# Reading a Designed Interface on a GAF Domain Protein, One Replacement at a Time

The target is a GAF domain-containing protein from Actinomycetes, and the sequence used here may be one domain of it. GAF domains are a widespread family, and many of them bind small molecules.

Target sequence: MVRHDPIAEATDSLQLFSRVSARLRERVVFDAAVWSVTDPETGLVTAPMWVQNLDGGAQCYAYWECELLEETVIPFRELARSVTAAGALRWNTGDLPGRSAQYRRLRGQGVIDELRAVLRAGGKPWGVVSLFRSTGRAPFGPTEIDVVVGLSASLGARLRSLARPPVRRVGARRSVRARHDPFRPRRNRHLDQ

The binder is a 63-residue miniprotein with an N-terminal loop and two helices.

Starting binder sequence: MSKKEYYVLTPEFVEEQGDYIESIRELDKKAPSISNEEYIKELKSINKEFAKFVKEYSKKHFK

Backbone model:
């Protein structure tokens, strides 16, 4: 018998991001988020990119400009090779967010802090996330970092099982490849029915 | 909180991003045989070309 688990039932990365973001909000306060798939060999952010409650159009261009052309405090490619899978801008800089080009751009939208994480499986980054807090919130701290670090391996494995790199896709139709869901035990889902 | 979803999956973007990723992979393969200065120069050039494409792409699809 298959248990219903919205995250385990996700059929692509965008569904996964949407459902994981909703569940994560139960444990971590954030006002905006950007979730992306990465190329596992380079750690480069790729499409698709799922954006929640932030200006997505201009942000898409500016994100790549900042990440690729300007120094940032916690670059995703460096985070992908780091011992820990997550970091927070103010926590990691001793409350000096202005060192981040991305923060300087986003502060006009009321952003006061960013928590970044890499989602990896088999030592490879399959995705990344940025969580943002806005004016009126406390900065992210070690508790929030630890929660997100705790999700890295399972979400990374899930993204790996869903992935065909965005470079090639099997049309608009579902691939015929067998589905692999790392959240699914051999007998039943662990979620209660 | 309102949700806003954005992603890029057109065949044009996927092909260009794939070419960009391959350029980085090829640069990384030759990194041991070139100077750090030469590596950084090539990396910045590849990144600048992709950033230019993304900027032009965004203008077409988000206004």
């Amino acid at each position: 018998m298959v248990r219903h688990d919205p995250i385990a039932e996700a059929t692509d990365s965008l569904q996964l991001f949407s459902r994981v973001s909703a569940r994560l909000r139960e444990r971590v306060v954030f006002d905006a988020a950007v979730w992306s798939v990465t190329d596992p060999e380079t750690g480069l952010v790729t499409a698709p990119m799922w954006v929640q409650n932030l200006d997505g159009g201009a942000q898409c261009y500016a994100y790549w400009e900042c990440e690729l052309l300007e120094e940032t405090v916690i670059p995703f490619r460096e985070l992908a090779r780091s011992v820990t899978a997550a970091g927070a801008l103010r926590w990691n800089t001793g409350d000096l967010p202005g060192r981040s080009a991305q923060y300087r751009r986003l502060r006009g939208q009321g952003v006061i802090d960013e928590l970044r994480a890499v989602l990896r499986a088999g030592g490879k980054p399959w995705g990344v996330v940025s969580l943002f807090r806005s004016t009126g919130r406390a900065p992210f701290g070690p508790t929030e970092i630890d929660v997100v670090v705790g999700l890295s391996a399972s979400l990374g494995a899930r993204l790996r099982s869903l992935a065909r790199p965005p470079v090639r896709r099997v049309g608009a139709r579902r691939s015929v490849r067998a589905r692999h869901d790392p959240f699914r035990p051999r007998r039943n889902r662990h979620l209660d029915q | 909180m309102s949700k806003k979803e954005y992603y890029v999956l057109t065949p044009e973007f996927v092909e260009e991003q794939g070419d960009y990723i391959e350029s980085i992979r090829e640069l990384d393969k030759k990194a041991p045989s070139i100077s750090n200065e030469e590596y950084i120069k090539e990396l910045k050039s590849i990144n600048k070309e992709f950033a230019k494409f993304v900027k032009e792409y965004s203008k077409k699809h988000f206004k």

The site on the target combines a loop stretch (D39 to A47), a strand edge around M49, and a helix presenting Y61, W64, L68 and L69, with R77 nearby. It is largely greasy, with charges at D39, E41 and R77. In the starting binder, the loop residues E5 and Y7 pair backbone to backbone with target V51 and M49. Helix 1 lays Y20, I21 and I24 along the target's loops, while its D28 forms a salt bridge with R77. Helix 2 sets F50, A51 and V54 against the target's helix. All structures and binding effects described here are computed from models, and none has been tested at the bench.

Each mutant below is compared with the baseline, meaning the best design so far.

## 1. I21→E + S58→T

The I21→E + S58→T mutant is predicted to be deleterious, so the baseline stays as it was. In the baseline, I21 on helix 1 sits against target D39, and S58 on helix 2 only grazes G57 and Y61. The model gives no trustworthy placement for either new side chain. A likely reason for the loss is that glutamate brings a negative charge towards D39, which is also negative, though the two replacements are not separated.

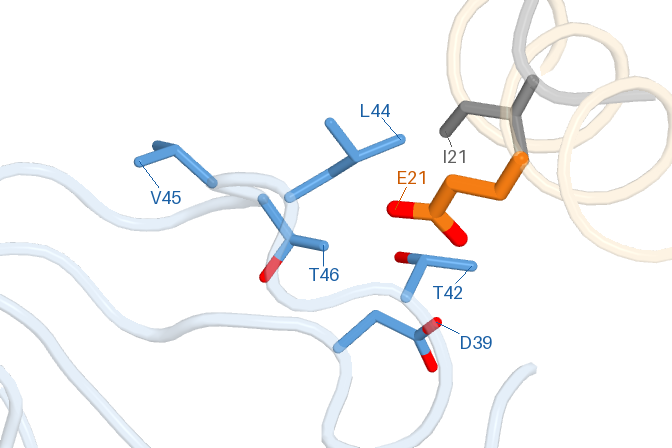
Close-up of I21→E, with the old side chain in gray, the new one in orange and target residues D39, T42, L44, V45 and T46 in blue. These views use one predicted model apiece and draw its polar contacts as dashes; the description keeps to bonds found in a majority of the models.

## 2. Y6→F + R25→H

With Y6→F + R25→H, predicted affinity stays about level, and the baseline is kept. Loop residue Y6 has only slight contact with M49, W50 and V51, and F6 is much the same. On helix 1, R25 gives up its salt bridge with target D39, and H25 rests on E41 and T42 instead. The new contacts may offset the lost charge pair, but the binder also shifts on the target, which blurs the comparison.

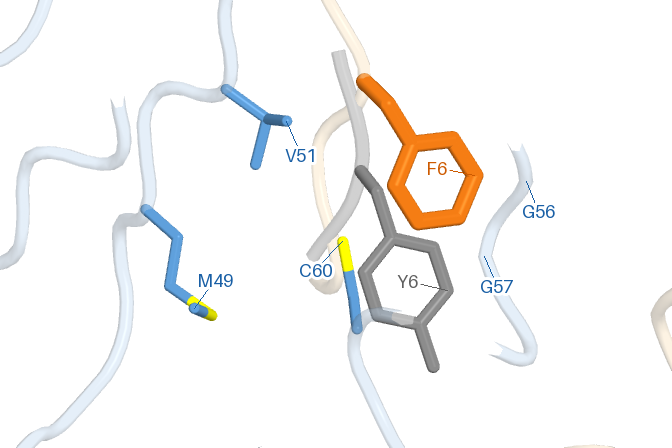
Close-up of Y6→F beside target residues M49, V51, G56, G57 and C60.

## 3. I24→V

The I24→V replacement is predicted to be beneficial, and V24 joins the baseline. Residue 24 lies mid-helix 1, facing T42 and L44 of the target. Valine is one carbon smaller than isoleucine and still hydrophobic, and it keeps both contacts. The binder settles slightly differently, and F62 near the C-terminus now also touches C60. The smaller side chain may simply suit this spot better.

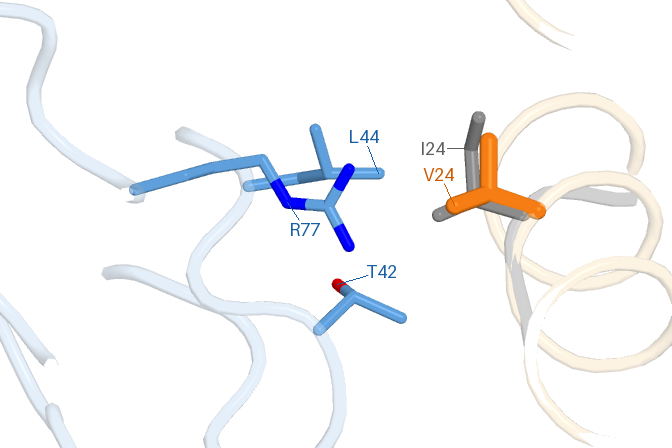
Close-up of I24→V, the old binder laid onto the new pose, with target residues T42, L44 and R77.

## 4. Y39→W

Replacing Y39→W is predicted to be neutral, and the baseline does not change. Y39, on helix 2, only brushes target R77, and W39 has no lasting contact with the target at all. F62 also loses its touch on C60 as the pose moves. Since Y39 contributes little contact here, there is little to lose by changing it.

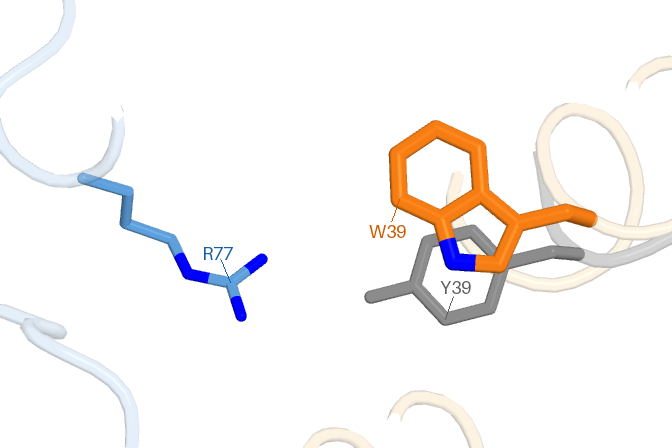
Close-up of Y39→W with target residue R77.

## 5. F13→L

For F13→L, the modelled interface neither improves nor deteriorates, so F13 stays in the baseline. F13 opens helix 1 and stacks against target W64, whereas the smaller L13 reaches nothing steadily. Q17 also loses a hydrogen bond to the backbone of V45, and F62 loses G57, while A51 picks up L68. On contacts alone a loss might be expected, so they do not fully explain this result.

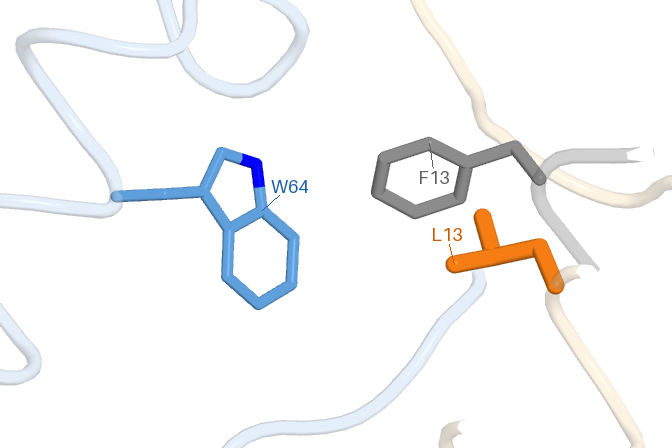
Close-up of F13→L with target residue W64.

## 6. E5→H + V24→M

Predicted affinity falls for E5→H + V24→M, and neither is carried forward. The loop residue E5 pairs through its backbone with V51, and its side chain hydrogen-bonds to the backbone of G56, although its charge sits uncomfortably near D55. H5 keeps the V51 pairing and bonds to the backbone of L54 instead. On helix 1, M24 keeps L44 but loses T42. Methionine's longer chain may fit less well than valine, but the pair cannot be untangled.

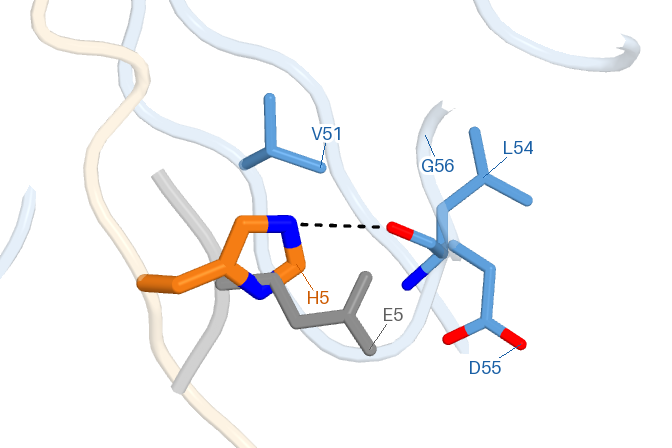
Close-up of E5→H with target residues V51, L54, D55 and G56.

## 7. L9→V

The L9→V mutant is predicted to be neutral, leaving the baseline unchanged. L9 is a loop residue resting on target A47, and the shorter V9 no longer holds that contact. The binder shifts a little in response. Apparently this single small hydrophobic contact carries little weight.

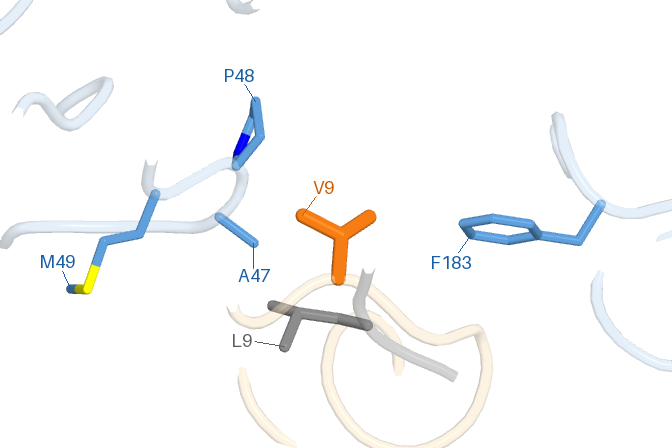
Close-up of L9→V with target residues A47, P48, M49 and F183.

## 8. D28→W

With D28→W, predicted affinity decreases sharply, and D28 remains. D28 lies towards the end of helix 1, where its negative charge forms a salt bridge with the positive R77 of the target. Tryptophan is bulky and uncharged, so it cannot replace that bridge. Its position is not modelled reliably, so nothing firm can be said about what it touches.

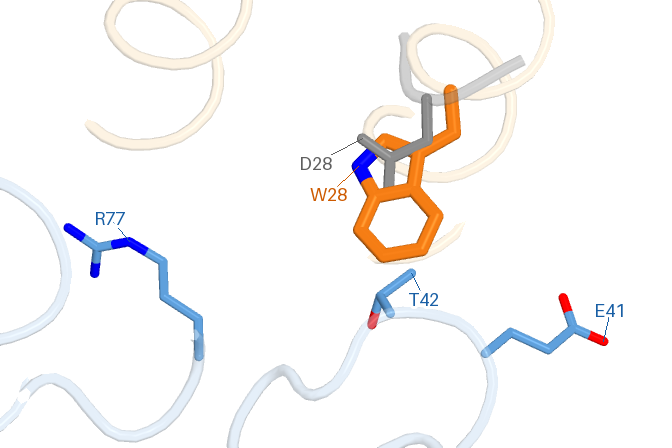
Close-up of D28→W with target residues E41, T42 and R77.

## 9. I21→H + L43→T

The I21→H + L43→T pair is predicted to be deleterious, and the baseline holds. I21 now touches T46 as well as D39. H21 keeps both and adds L44, so its own contacts do not account for the loss. Elsewhere, Q17 drops its hydrogen bond to the backbone of A47 and F62 leaves G57. L43, on helix 2, barely met R77 to begin with, and T43 does not meet the target steadily.

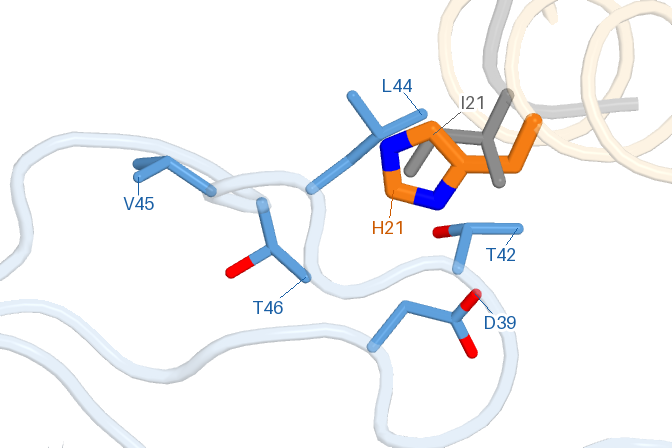
Close-up of I21→H with target residues D39, T42, L44, V45 and T46.

## 10. I21→P

Changing I21→P makes the modelled interface deteriorate badly, and the baseline stays put. The isoleucine's contacts with D39 and T46 have no dependable counterpart in the model. The likely cause is the backbone: proline is a poor fit inside a helix, and position 21 is in the middle of helix 1.

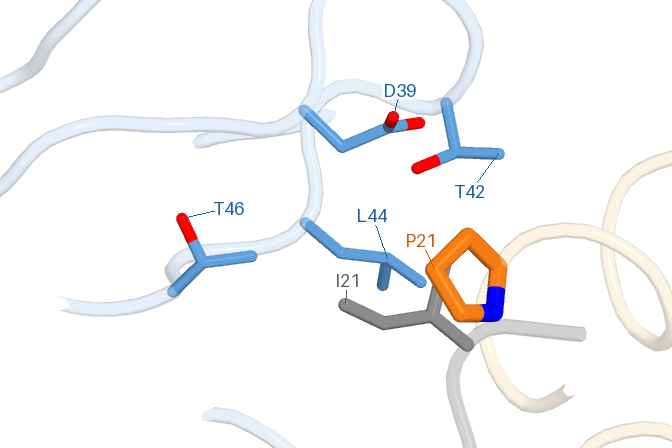
Close-up of I21→P with target residues D39, T42, L44 and T46.

## 11. I21→F

For I21→F, predicted affinity falls, so I21 is retained. F21 stays hydrophobic, holds on to D39 and T46, and gains L44, while A51 gains L68. Against that, Q17 loses its bond to the backbone of A47, and F62 loses both G57 and C60. The larger ring may push the binder out of its preferred seat, since the pose shifts.

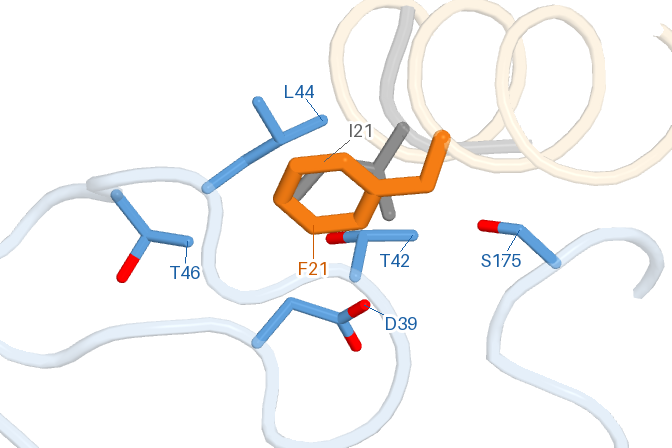
Close-up of I21→F with target residues D39, T42, L44, T46 and S175.

## 12. D28→M

The D28→M mutant is predicted to be deleterious, and the baseline is unchanged. M28 turns to target T42, and the salt bridge with R77 disappears. F62 also lets go of C60. An uncharged side chain cannot pair with the arginine, which is the plainest explanation for the drop.

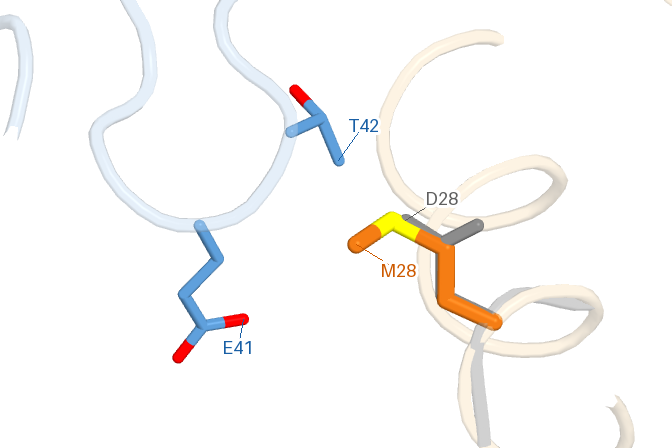
Close-up of D28→M, the old binder laid onto the new pose, with target residues E41 and T42.

## 13. D28→E + F62→R

Predicted affinity decreases with D28→E + F62→R, and both original residues stay. E28 has the same charge as D28 and still bridges to R77. F62, in the C-terminal loop, touches G57 and C60, but R62 finds no steady partner. Losing that aromatic contact may be the cost, though the longer acid at 28 cannot be ruled out.

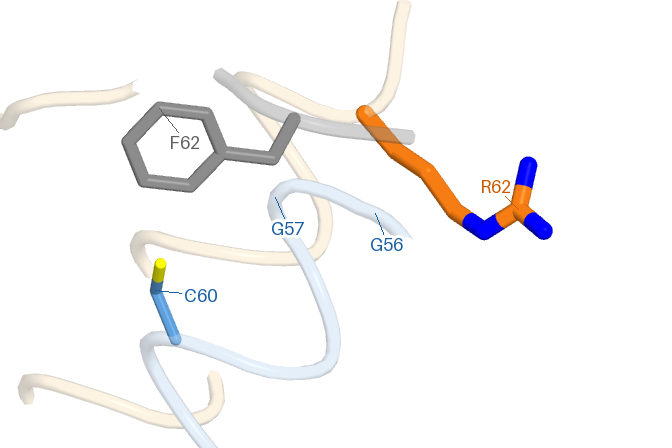
Close-up of F62→R with target residues G56, G57 and C60.

## 14. D28→S

The D28→S replacement is predicted to be strongly deleterious, so D28 is kept. Serine is small and polar but carries no charge, so the salt bridge with R77 cannot form. The model does not place S28 with any certainty, and the missing charge is the simplest inference.

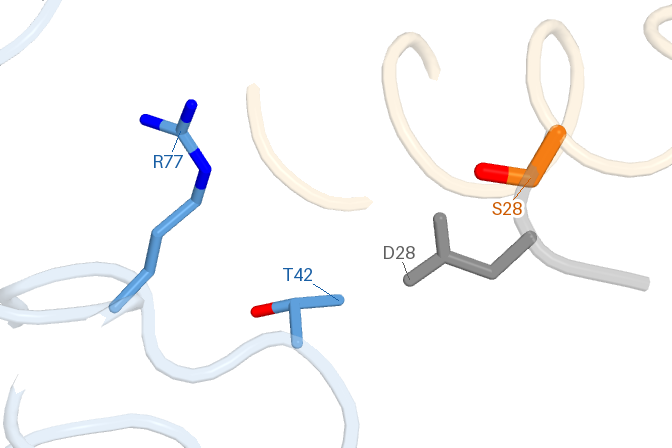
Close-up of D28→S with target residues T42 and R77.

## 15. V24→F + F50→I

For V24→F + F50→I, the modelled interface deteriorates severely, and the baseline stands. V24 touches T42 and L44, while F50 on helix 2 fills the space by W64 and L68. Neither new side chain has a reliable position. A bulky ring at 24 and a lost ring at 50 could each do harm, and the pair does not say which matters more.

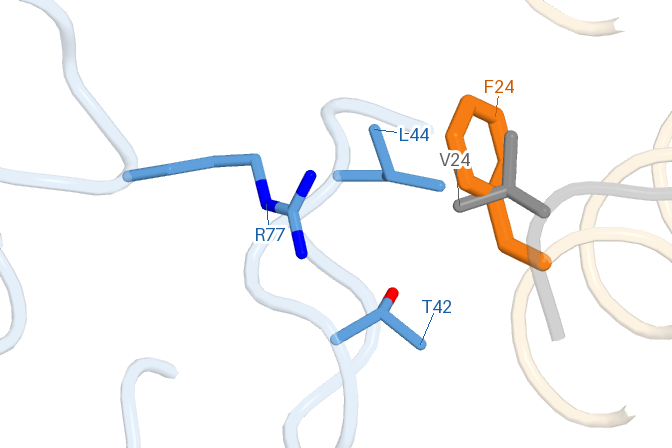
Close-up of V24→F with target residues T42, L44 and R77.

## 16. V8→I + R25→Y

The V8→I + R25→Y mutant is predicted to be beneficial, and both replacements enter the baseline. Loop residue 8 has no steady target contact before or after. R25 forms salt bridges with D39 and E41 and touches T42; Y25 gives up the bridges but rests on E41 and T42. With the shifted pose, Y39 now hydrogen-bonds to R77 and A51 reaches L68. These gains may outweigh the lost charges, but the credit belongs to the pair.

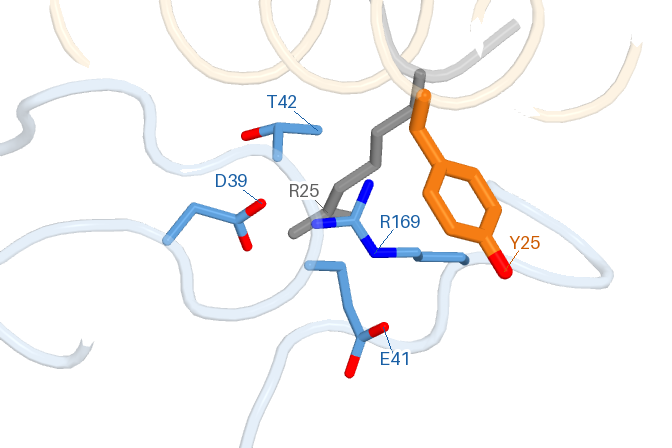
Close-up of R25→Y with target residues D39, E41, T42 and R169.

## 17. P11→T + A51→M

With P11→T + A51→M, predicted affinity falls, and the baseline is kept. Residue 11, at the start of helix 1, touches nothing on the target in either form. On helix 2, A51 sits on L68 and L69; M51 spreads over Y61, W64, E65 and L69, while its neighbour F50 loses W64. Perhaps the larger side chain crowds out the phenylalanine.

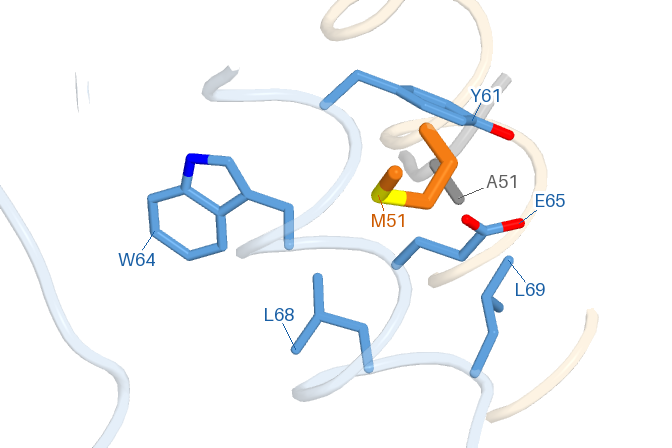
Close-up of A51→M with target residues Y61, W64, E65, L68 and L69.

## 18. Y6→F + L9→D

The Y6→F + L9→D mutant is predicted to be beneficial and becomes the new baseline. Y6 rests on target L14, whereas F6 pairs backbone to backbone with Q59 and lies against Q59, C60 and Y61. D9 swaps the leucine's hold on A47 for faint contact with A47 and R189. I8 gains M49, while Y7 loses C60. The loop's better seating may explain the gain, which neither replacement can claim alone.

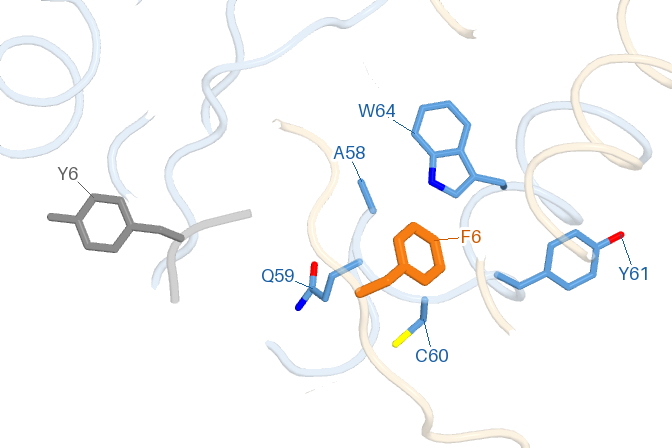
Close-up of Y6→F, the old binder laid onto the new pose, with target residues A58, Q59, C60, Y61 and W64.

## The final design

The last mutant is also the best design overall. It carries Y6→F, V8→I, L9→D, I24→V and R25→Y, and its predicted affinity is far above that of the starting binder.

Final binder sequence: MSKKEFYIDTPEFVEEQGDYIESVYELDKKAPSISNEEYIKELKSINKEFAKFVKEYSKKHFK

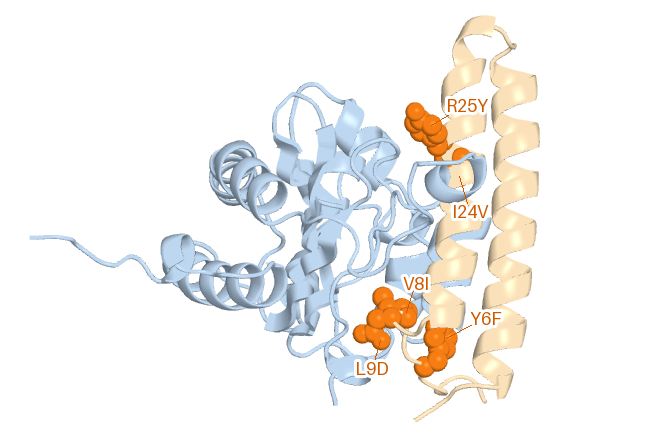
The whole final complex, target in pale blue and binder in pale orange, with the side chains that differ from the start shown as orange spheres.

## What this target wants from a binder

The predictions favor a negative charge at binder position 28, facing target R77. Every uncharged replacement there does worse, and glutamate keeps the bridge but was tried only alongside a change at 62.

Position 21, near D39, favors isoleucine: glutamate, histidine, phenylalanine and proline all score lower, although the first two came with partners. Position 24, against T42 and L44, favors compact valine. Methionine and phenylalanine there belong to losing pairs, so the warning against bulk is tentative.

Position 25 does not seem to need its positive charge. Tyrosine, resting on E41 and T42, is part of a favorable pair.

On helix 2, the final model keeps F50 and V54 against W64, with small A51 on L68 and L69. Enlarging A51 or trimming F50 is best avoided, though both were tested only in pairs.

In the N-terminal loop, phenylalanine at 6 and aspartate at 9 are favored together. Phenylalanine at 6 made no clear difference in an earlier pairing, so its value may depend on the rest of the loop. Positions 13 and 39 tolerated the single replacements tried, at least in the baseline of that moment.